Designing a minibinder against a ribonuclease P protein

The starting design is a 94-residue helical minibinder that lays its second helix across the ribonuclease P protein component from Marinifilaceae.

Target sequence: MTRKTRFTFEKAERLTHKILIGKLFSEGNGFTCYPFRVVWKAADLHSDYPAQVAITVSKRNFKHAVKRNLLKRRIREIYRLNKHKLYEELEKKEVQIAFMLVYLPKKIMETKDMEEQLKKALQRIPREYEKHSKPTETGSSVHHDSAD

Starting binder: DKKFAKEVYKFLKDALKALRDYRKAKKKGKVDKDDEDESDSVISRVFAAIQELQNLGLTDKKMDKQADKLVPADDKGNPEEFEEQIEKYMDLLQ

Folding the sequences together gives this model.
Amino acid sequence: MTRKTRFTFEKAERLTHKILIGKLFSEGNGFTCYPFRVVWKAADLHSDYPAQVAITVSKRNFKHAVKRNLLKRRIREIYRLNKHKLYEELEKKEVQIAFMLVYLPKKIMETKDMEEQLKKALQRIPREYEKHSKPTETGSSVHHDSAD
Amino acid sequence: DKKFAKEVYKFLKDALKALRDYRKAKKKGKVDKDDEDESDSVISRVFAAIQELQNLGLTDKKMDKQADKLVPADDKGNPEEFEEQIEKYMDLLQ
Repeated sequence: MTRKTRFTFEKAERLTHKILIGKLFSEGNGFTCYPFRVVWKAADLHSDYPAQVAITVSKRNFKHAVKRNLLKRRIREIYRLNKHKLYEELEKKEVQIAFMLVYLPKKIMETKDMEEQLKKALQRIPREYEKHSKPTETGSSVHHDSAD
Repeated sequence: DKKFAKEVYKFLKDALKALRDYRKAKKKGKVDKDDEDESDSVISRVFAAIQELQNLGLTDKKMDKQADKLVPADDKGNPEEFEEQIEKYMDLLQ
């Protein structure tokens, strides 16, 4: 349970399932934490990690793929250094979360400020989950049976 | 691909209605923090949907230019214009 807490960012931590990504906007929830818009959904990730993230940069604001990829790498680096508290919270709740970080500003925010905001966004995800879930008072649900 | 674009269209239609309803309620002073959070959720999901269309290569330059006009209220945008630009984007998606 604790062995995967490293500062890496592995394939299994990346959200690439197109159907699940589509469900983020149609069935999920979202919030703003400038410079990010965050959309998230609880889902079975078929992974040992409690979260999968897709990091996307606005093509309309950053037309050149090189610039978009550079910004994505910077955001990934900030994420891999700051994801551990999110993972701990999600593991405590026995939930898996798929989410997307959408960077929309036309300018690249200073890295220090971007890191502060990403940390806030990551802290907010578990709170949003609790707000949208309706646990019974006792013995939070028998996790794996999830069906309705 | 065409199925996904149709799903985005349907979502944008619902989102547009939700944003219009929120704006009307806000003008009457009948919104609370939960309503504001829901409006923010809808806006965030609109951007995510449009971004995914672009990621999948399902947009052209005209659609991308139209998406550039989407400026939400928390980025100093006019809510009525934001809704109008969503509607124009939906026309291009159709």

The binder's D40, S41 and S44 hydrogen-bond to the target strand G30 to T32, while its first helix, R45 and A49 gather around target F25. Binder acids pair with target R37, R60 and K131. All structures and binding effects here are computed, not measured. Each round mutates the parent sequence, the best design so far; mutations always name binder residues.

Round 1 tries E52F+P72D, which in silico should lower affinity sharply. In the parent sequence, E52 rests against target I21 and the loop residue P72 against target R37. The variant cannot be placed reliably, so we cannot tell which change matters.

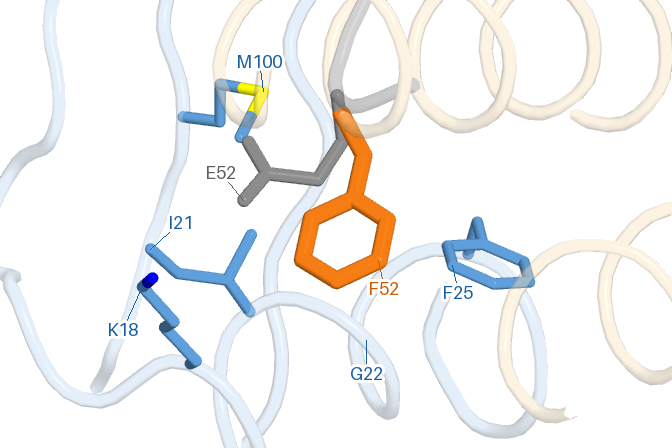
E52F on the parent's pose near target K18, I21 and F25, with the old side chain gray, the new one orange and target residues blue. In every panel, a dashed line is a polar contact in that particular model; the discussion ignores those that don't recur across predictions.

In round 2, D37E+S41D is scored against the parent sequence, and its predicted binding is judged far worse. D37 had a salt bridge to target K131, and S41 a hydrogen bond to the target's G30 backbone. No dependable pose emerges to explain the drop.

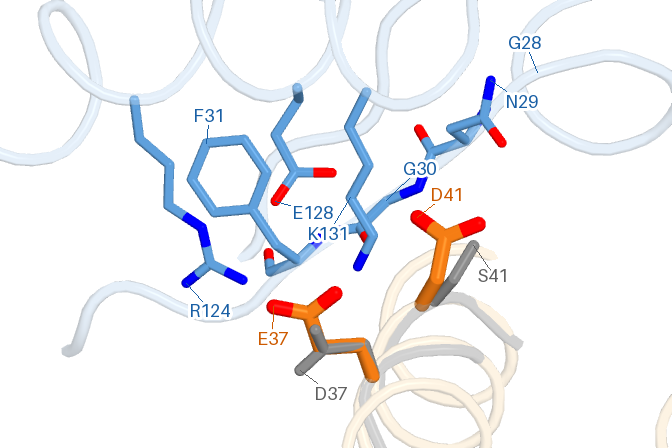
D37E+S41D on the parent's pose, near target G30 and K131.

Round 3 brings E52F+Q54E, which in this model appears to improve binding. Where glutamate reached only target I21, phenylalanine lies against K18, I21, G22 and F25, a largely nonpolar helix face suited to a ring. Q54 only grazed target K59 and R60; E54 hydrogen-bonds to S58 and forms a salt bridge with R60. Binder F4 also moves from target F25 to K18 and I19. Either mutation could be responsible, and both enter the parent sequence.

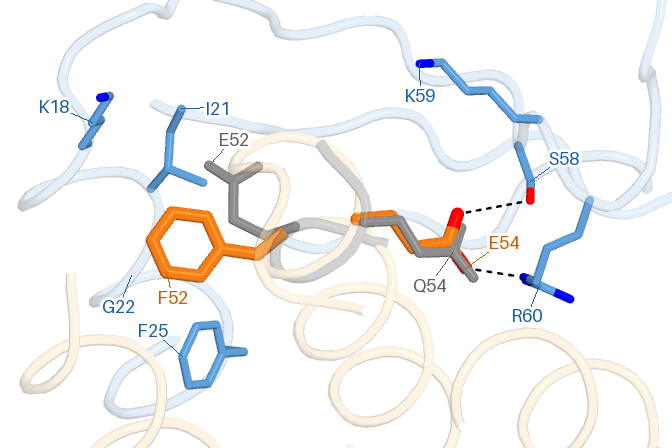
E52F+Q54E with target K18, I21, G22, F25, S58 and R60.

In round 4, S44L+E54Y should, by computation, weaken binding greatly. Leucine cannot make serine's hydrogen bonds to target F31 and R37, and tyrosine lacks the charge that paired with target R60. Either loss could matter, but there is no trustworthy pose to check.

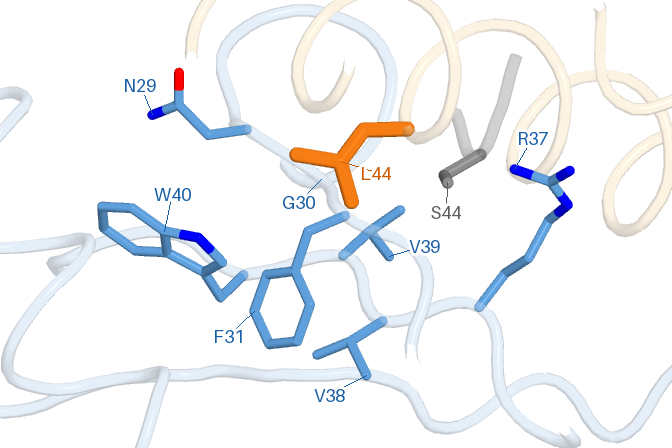
S44L on the parent's pose, near target G30, F31 and R37.

Round 5 tests S41D alone, and its predicted binding is judged equivalent. Like serine, aspartate hydrogen-bonds to the target's G30 backbone, and it now leans on N29. A short polar replacement seems tolerable, but the parent sequence stays.

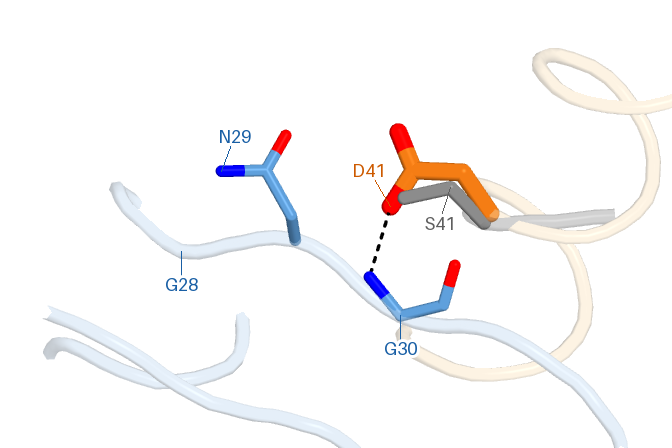
S41D with target G28, N29 and G30.

Round 6 tests D37E, which appears to leave modelled binding no better or worse. The longer acid keeps the salt bridge to target K131, and D37 is retained. Each half of round 2 is thus harmless alone, though on a newer parent.

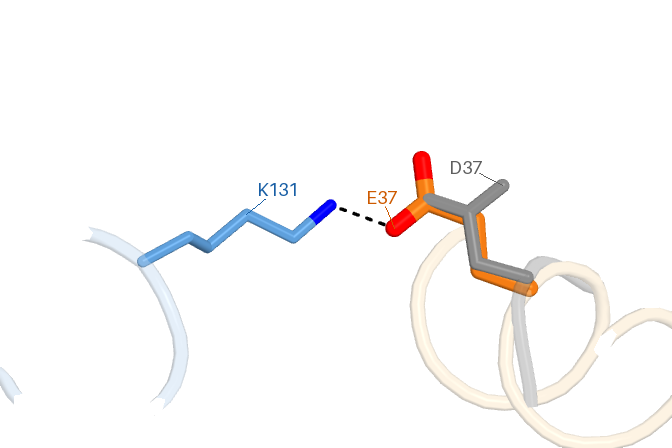
D37E with target K131.

Round 7 makes R45H+D74N, which in silico should reduce affinity a great deal. Arginine hydrogen-bonded to the target backbone at F25 and G28; the shorter histidine only rests against F25 and V39. Neutral N74 gives up the salt bridge to target R37, and the binder shifts. Both losses are plausible causes.

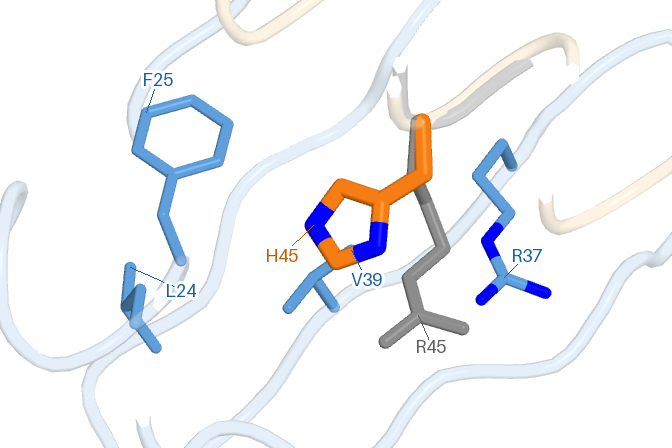
R45H near target F25 and V39, with the old binder laid onto the new pose.

In round 8, S41D+N55D is judged far worse than the parent sequence in predicted binding. The binder moves: D41 leaves target G30 to pair with R37, and position 55, formerly just brushing target T56, pairs with K72. Binder D40 loses target F31, and D37 loses K131. Since S41D alone was neutral, suspicion falls on N55D or the combination. New salt bridges need not compensate for a disturbed interface.

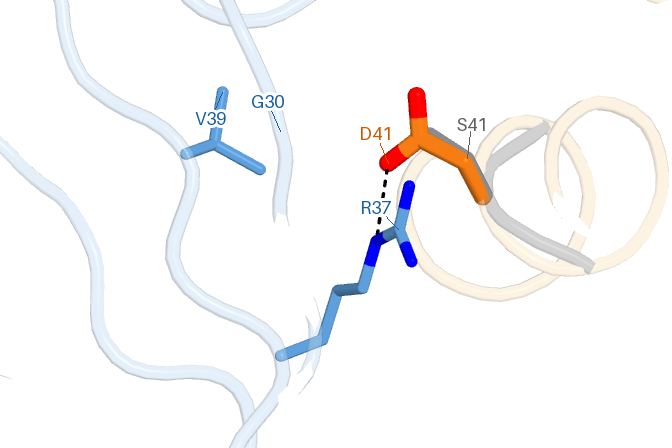
S41D near target G30 and R37, with the old binder laid onto the new pose.

Round 9 isolates P72D, which appears to leave modelled binding unchanged and is not adopted. Proline by now only skims target R37, and aspartate only skims K106, so the position seems peripheral. Both mutations of round 1 have now been tolerated in other settings, leaving that result unexplained.

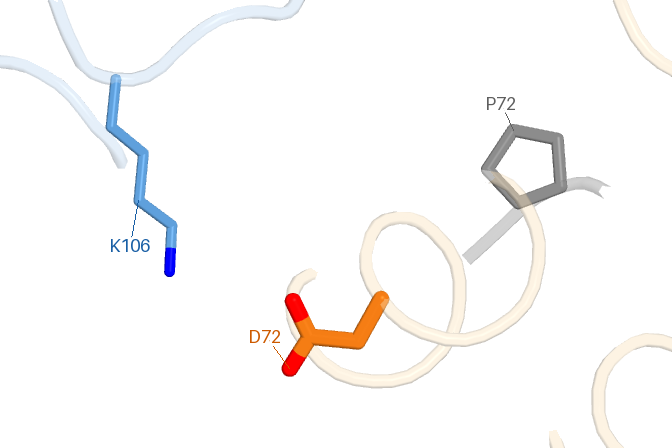
P72D near target K106, with the old binder laid onto the new pose.

In round 10, R45Y should lower affinity in silico. Tyrosine contacts target F25, V39 and V102 and hydrogen-bonds to the L24 backbone, but arginine's bonds to F25 and G28 vanish and the binder shifts. Together with round 7, this suggests that a ring cannot replace arginine's long reach and backbone bonding.

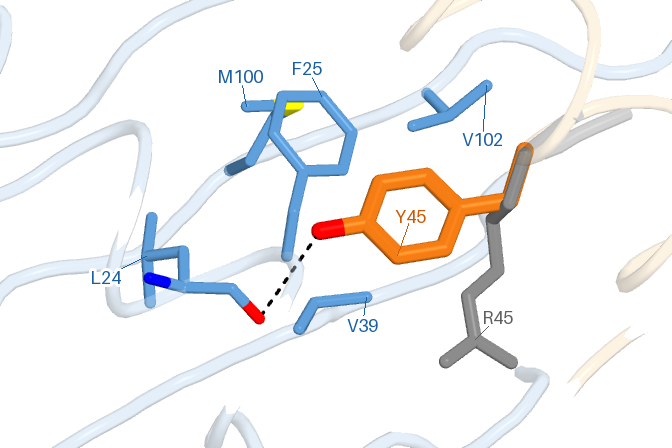
R45Y near target L24, F25, V39 and V102, with the old binder laid onto the new pose.

Round 11 scores A49L, and its predicted binding is judged worse. Leucine touches target F25 just as alanine did, but binder V8 loses F25, and F4 loses target K18 and I19. The extra bulk probably nudges the first helix away.

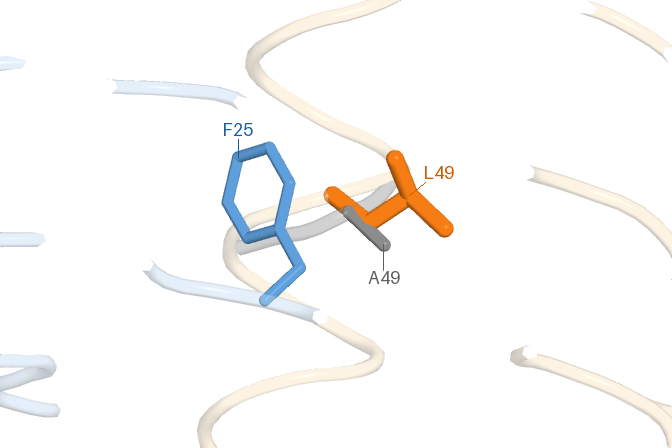
A49L with target F25.

In round 12, I43M+S44T appears to leave the modelled binder much worse at binding. Methionine does not hold isoleucine's contact with target R37. Threonine still sits against target G30 and R37 but lacks serine's hydrogen bonds to F31 and R37. Its added methyl may misalign the hydroxyl, although the two mutations cannot be separated.

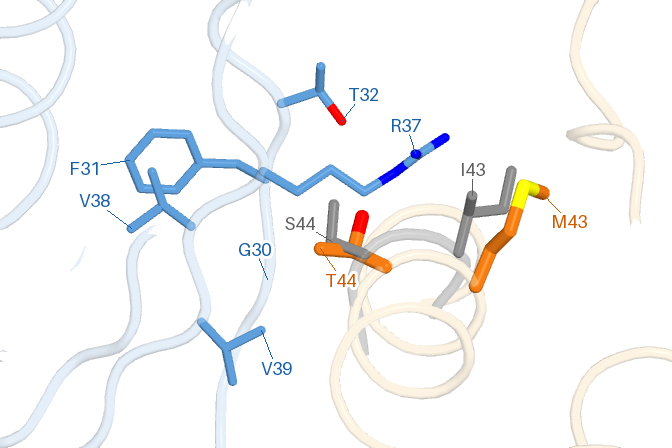
I43M+S44T with target G30, F31 and R37.

Round 13 makes D40E+S41A, which by computation should cut affinity steeply. D40 lay against target F31, bonded to both backbone and side chain of T32, and paired with R37; the longer E40 keeps only the T32 side-chain bond. Alanine still touches target G30 but has no hydroxyl to bond with it. Together they thin the polar network along the strand, the likely cause.

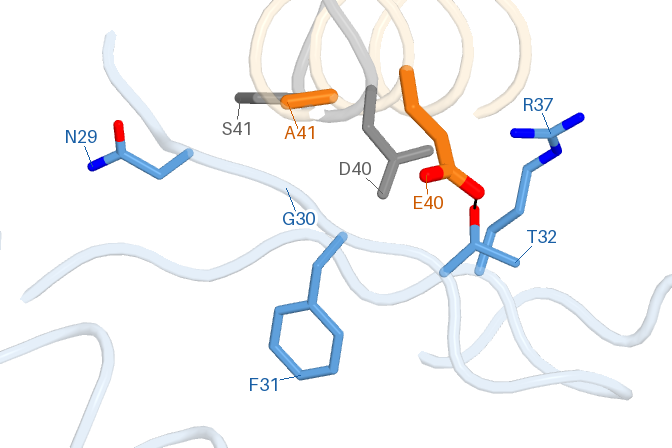
D40E+S41A with target G30, F31, T32 and R37.

In round 14, F47L+Q51L is judged worse in predicted binding. The partners stay the same: target R37 for position 47, and T56 and S58 for position 51. Elsewhere, binder V8 loses target F25 and D40 loses F31, but the contacts offer no clear explanation.

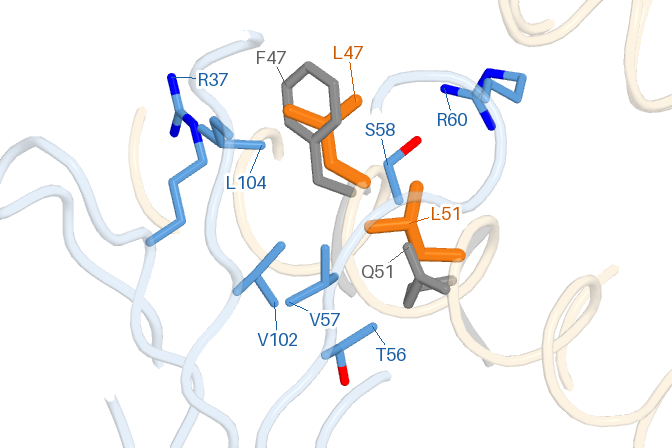
F47L+Q51L with target R37, T56 and S58.

In round 15, S41M appears to leave modelled binding far worse. No reliable pose is found. Serine and aspartate both bonded to the target's G30 backbone, so methionine is presumably too long and nonpolar for this close approach.

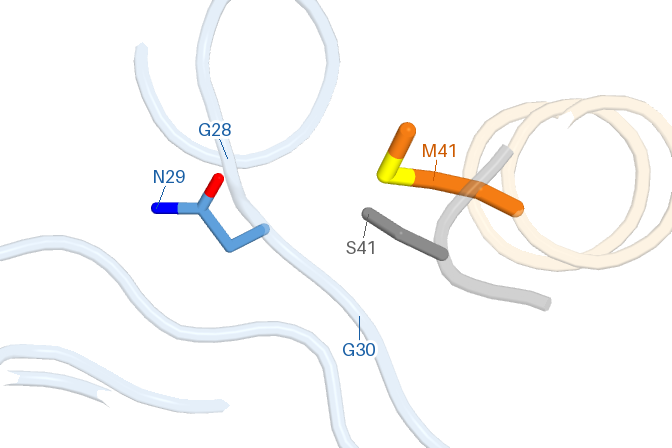
S41M with target G28, N29 and G30.

Round 16 makes E7L, which in silico should raise affinity. Glutamate on the first helix hardly reached target F25, whereas leucine settles against G22 and F25. Swapping a charge for a nonpolar side chain probably extends the hydrophobic cluster there. The mutation is kept.

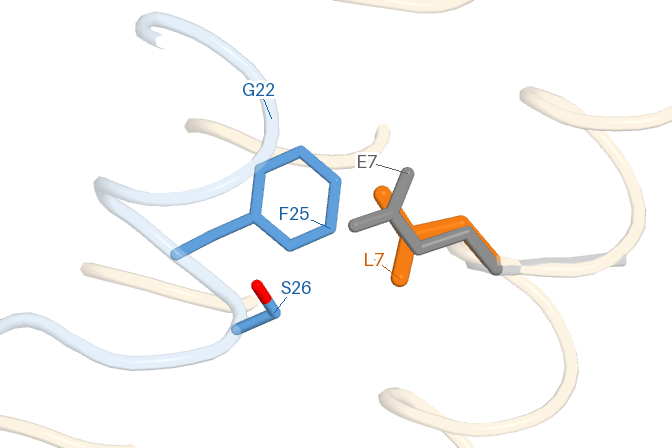
E7L with target G22, F25 and S26.

The best design overall carries E7L+E52F+Q54E. It has a confidently modelled interface and is predicted to bind far better than the start.

Final binder: DKKFAKLVYKFLKDALKALRDYRKAKKKGKVDKDDEDESDSVISRVFAAIQFLENLGLTDKKMDKQADKLVPADDKGNPEEFEEQIEKYMDLLQ

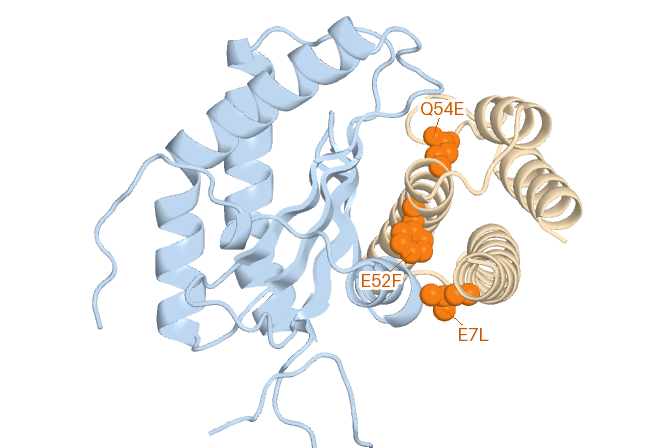
The final complex, with the target pale blue, the binder pale orange and the side chains changed from the start as orange spheres.

The predictions favor covering the target helix from K18 to F25 with nonpolar binder residues: leucine at 7 and phenylalanine at 52, alongside F4, V8 and F11, with alanine kept at 49. Along the target strand G30 to T32, they favor short polar side chains: aspartate at 40, serine or aspartate at 41, and serine at 44. Binder R45 is best left to reach the target backbone at F25 and G28. Acids suit the target's basic residues, with binder E54 and D68 facing R60, D40 and D74 facing R37, and either acid at 37 facing K131. The evidence for positions 40, 44, 52, 54 and 74 comes only from paired mutations. The predictions advise against bulky nonpolar side chains at 41 and 49, rings at 45, and added charges that come with a shift away from the strand's hydrogen bonds.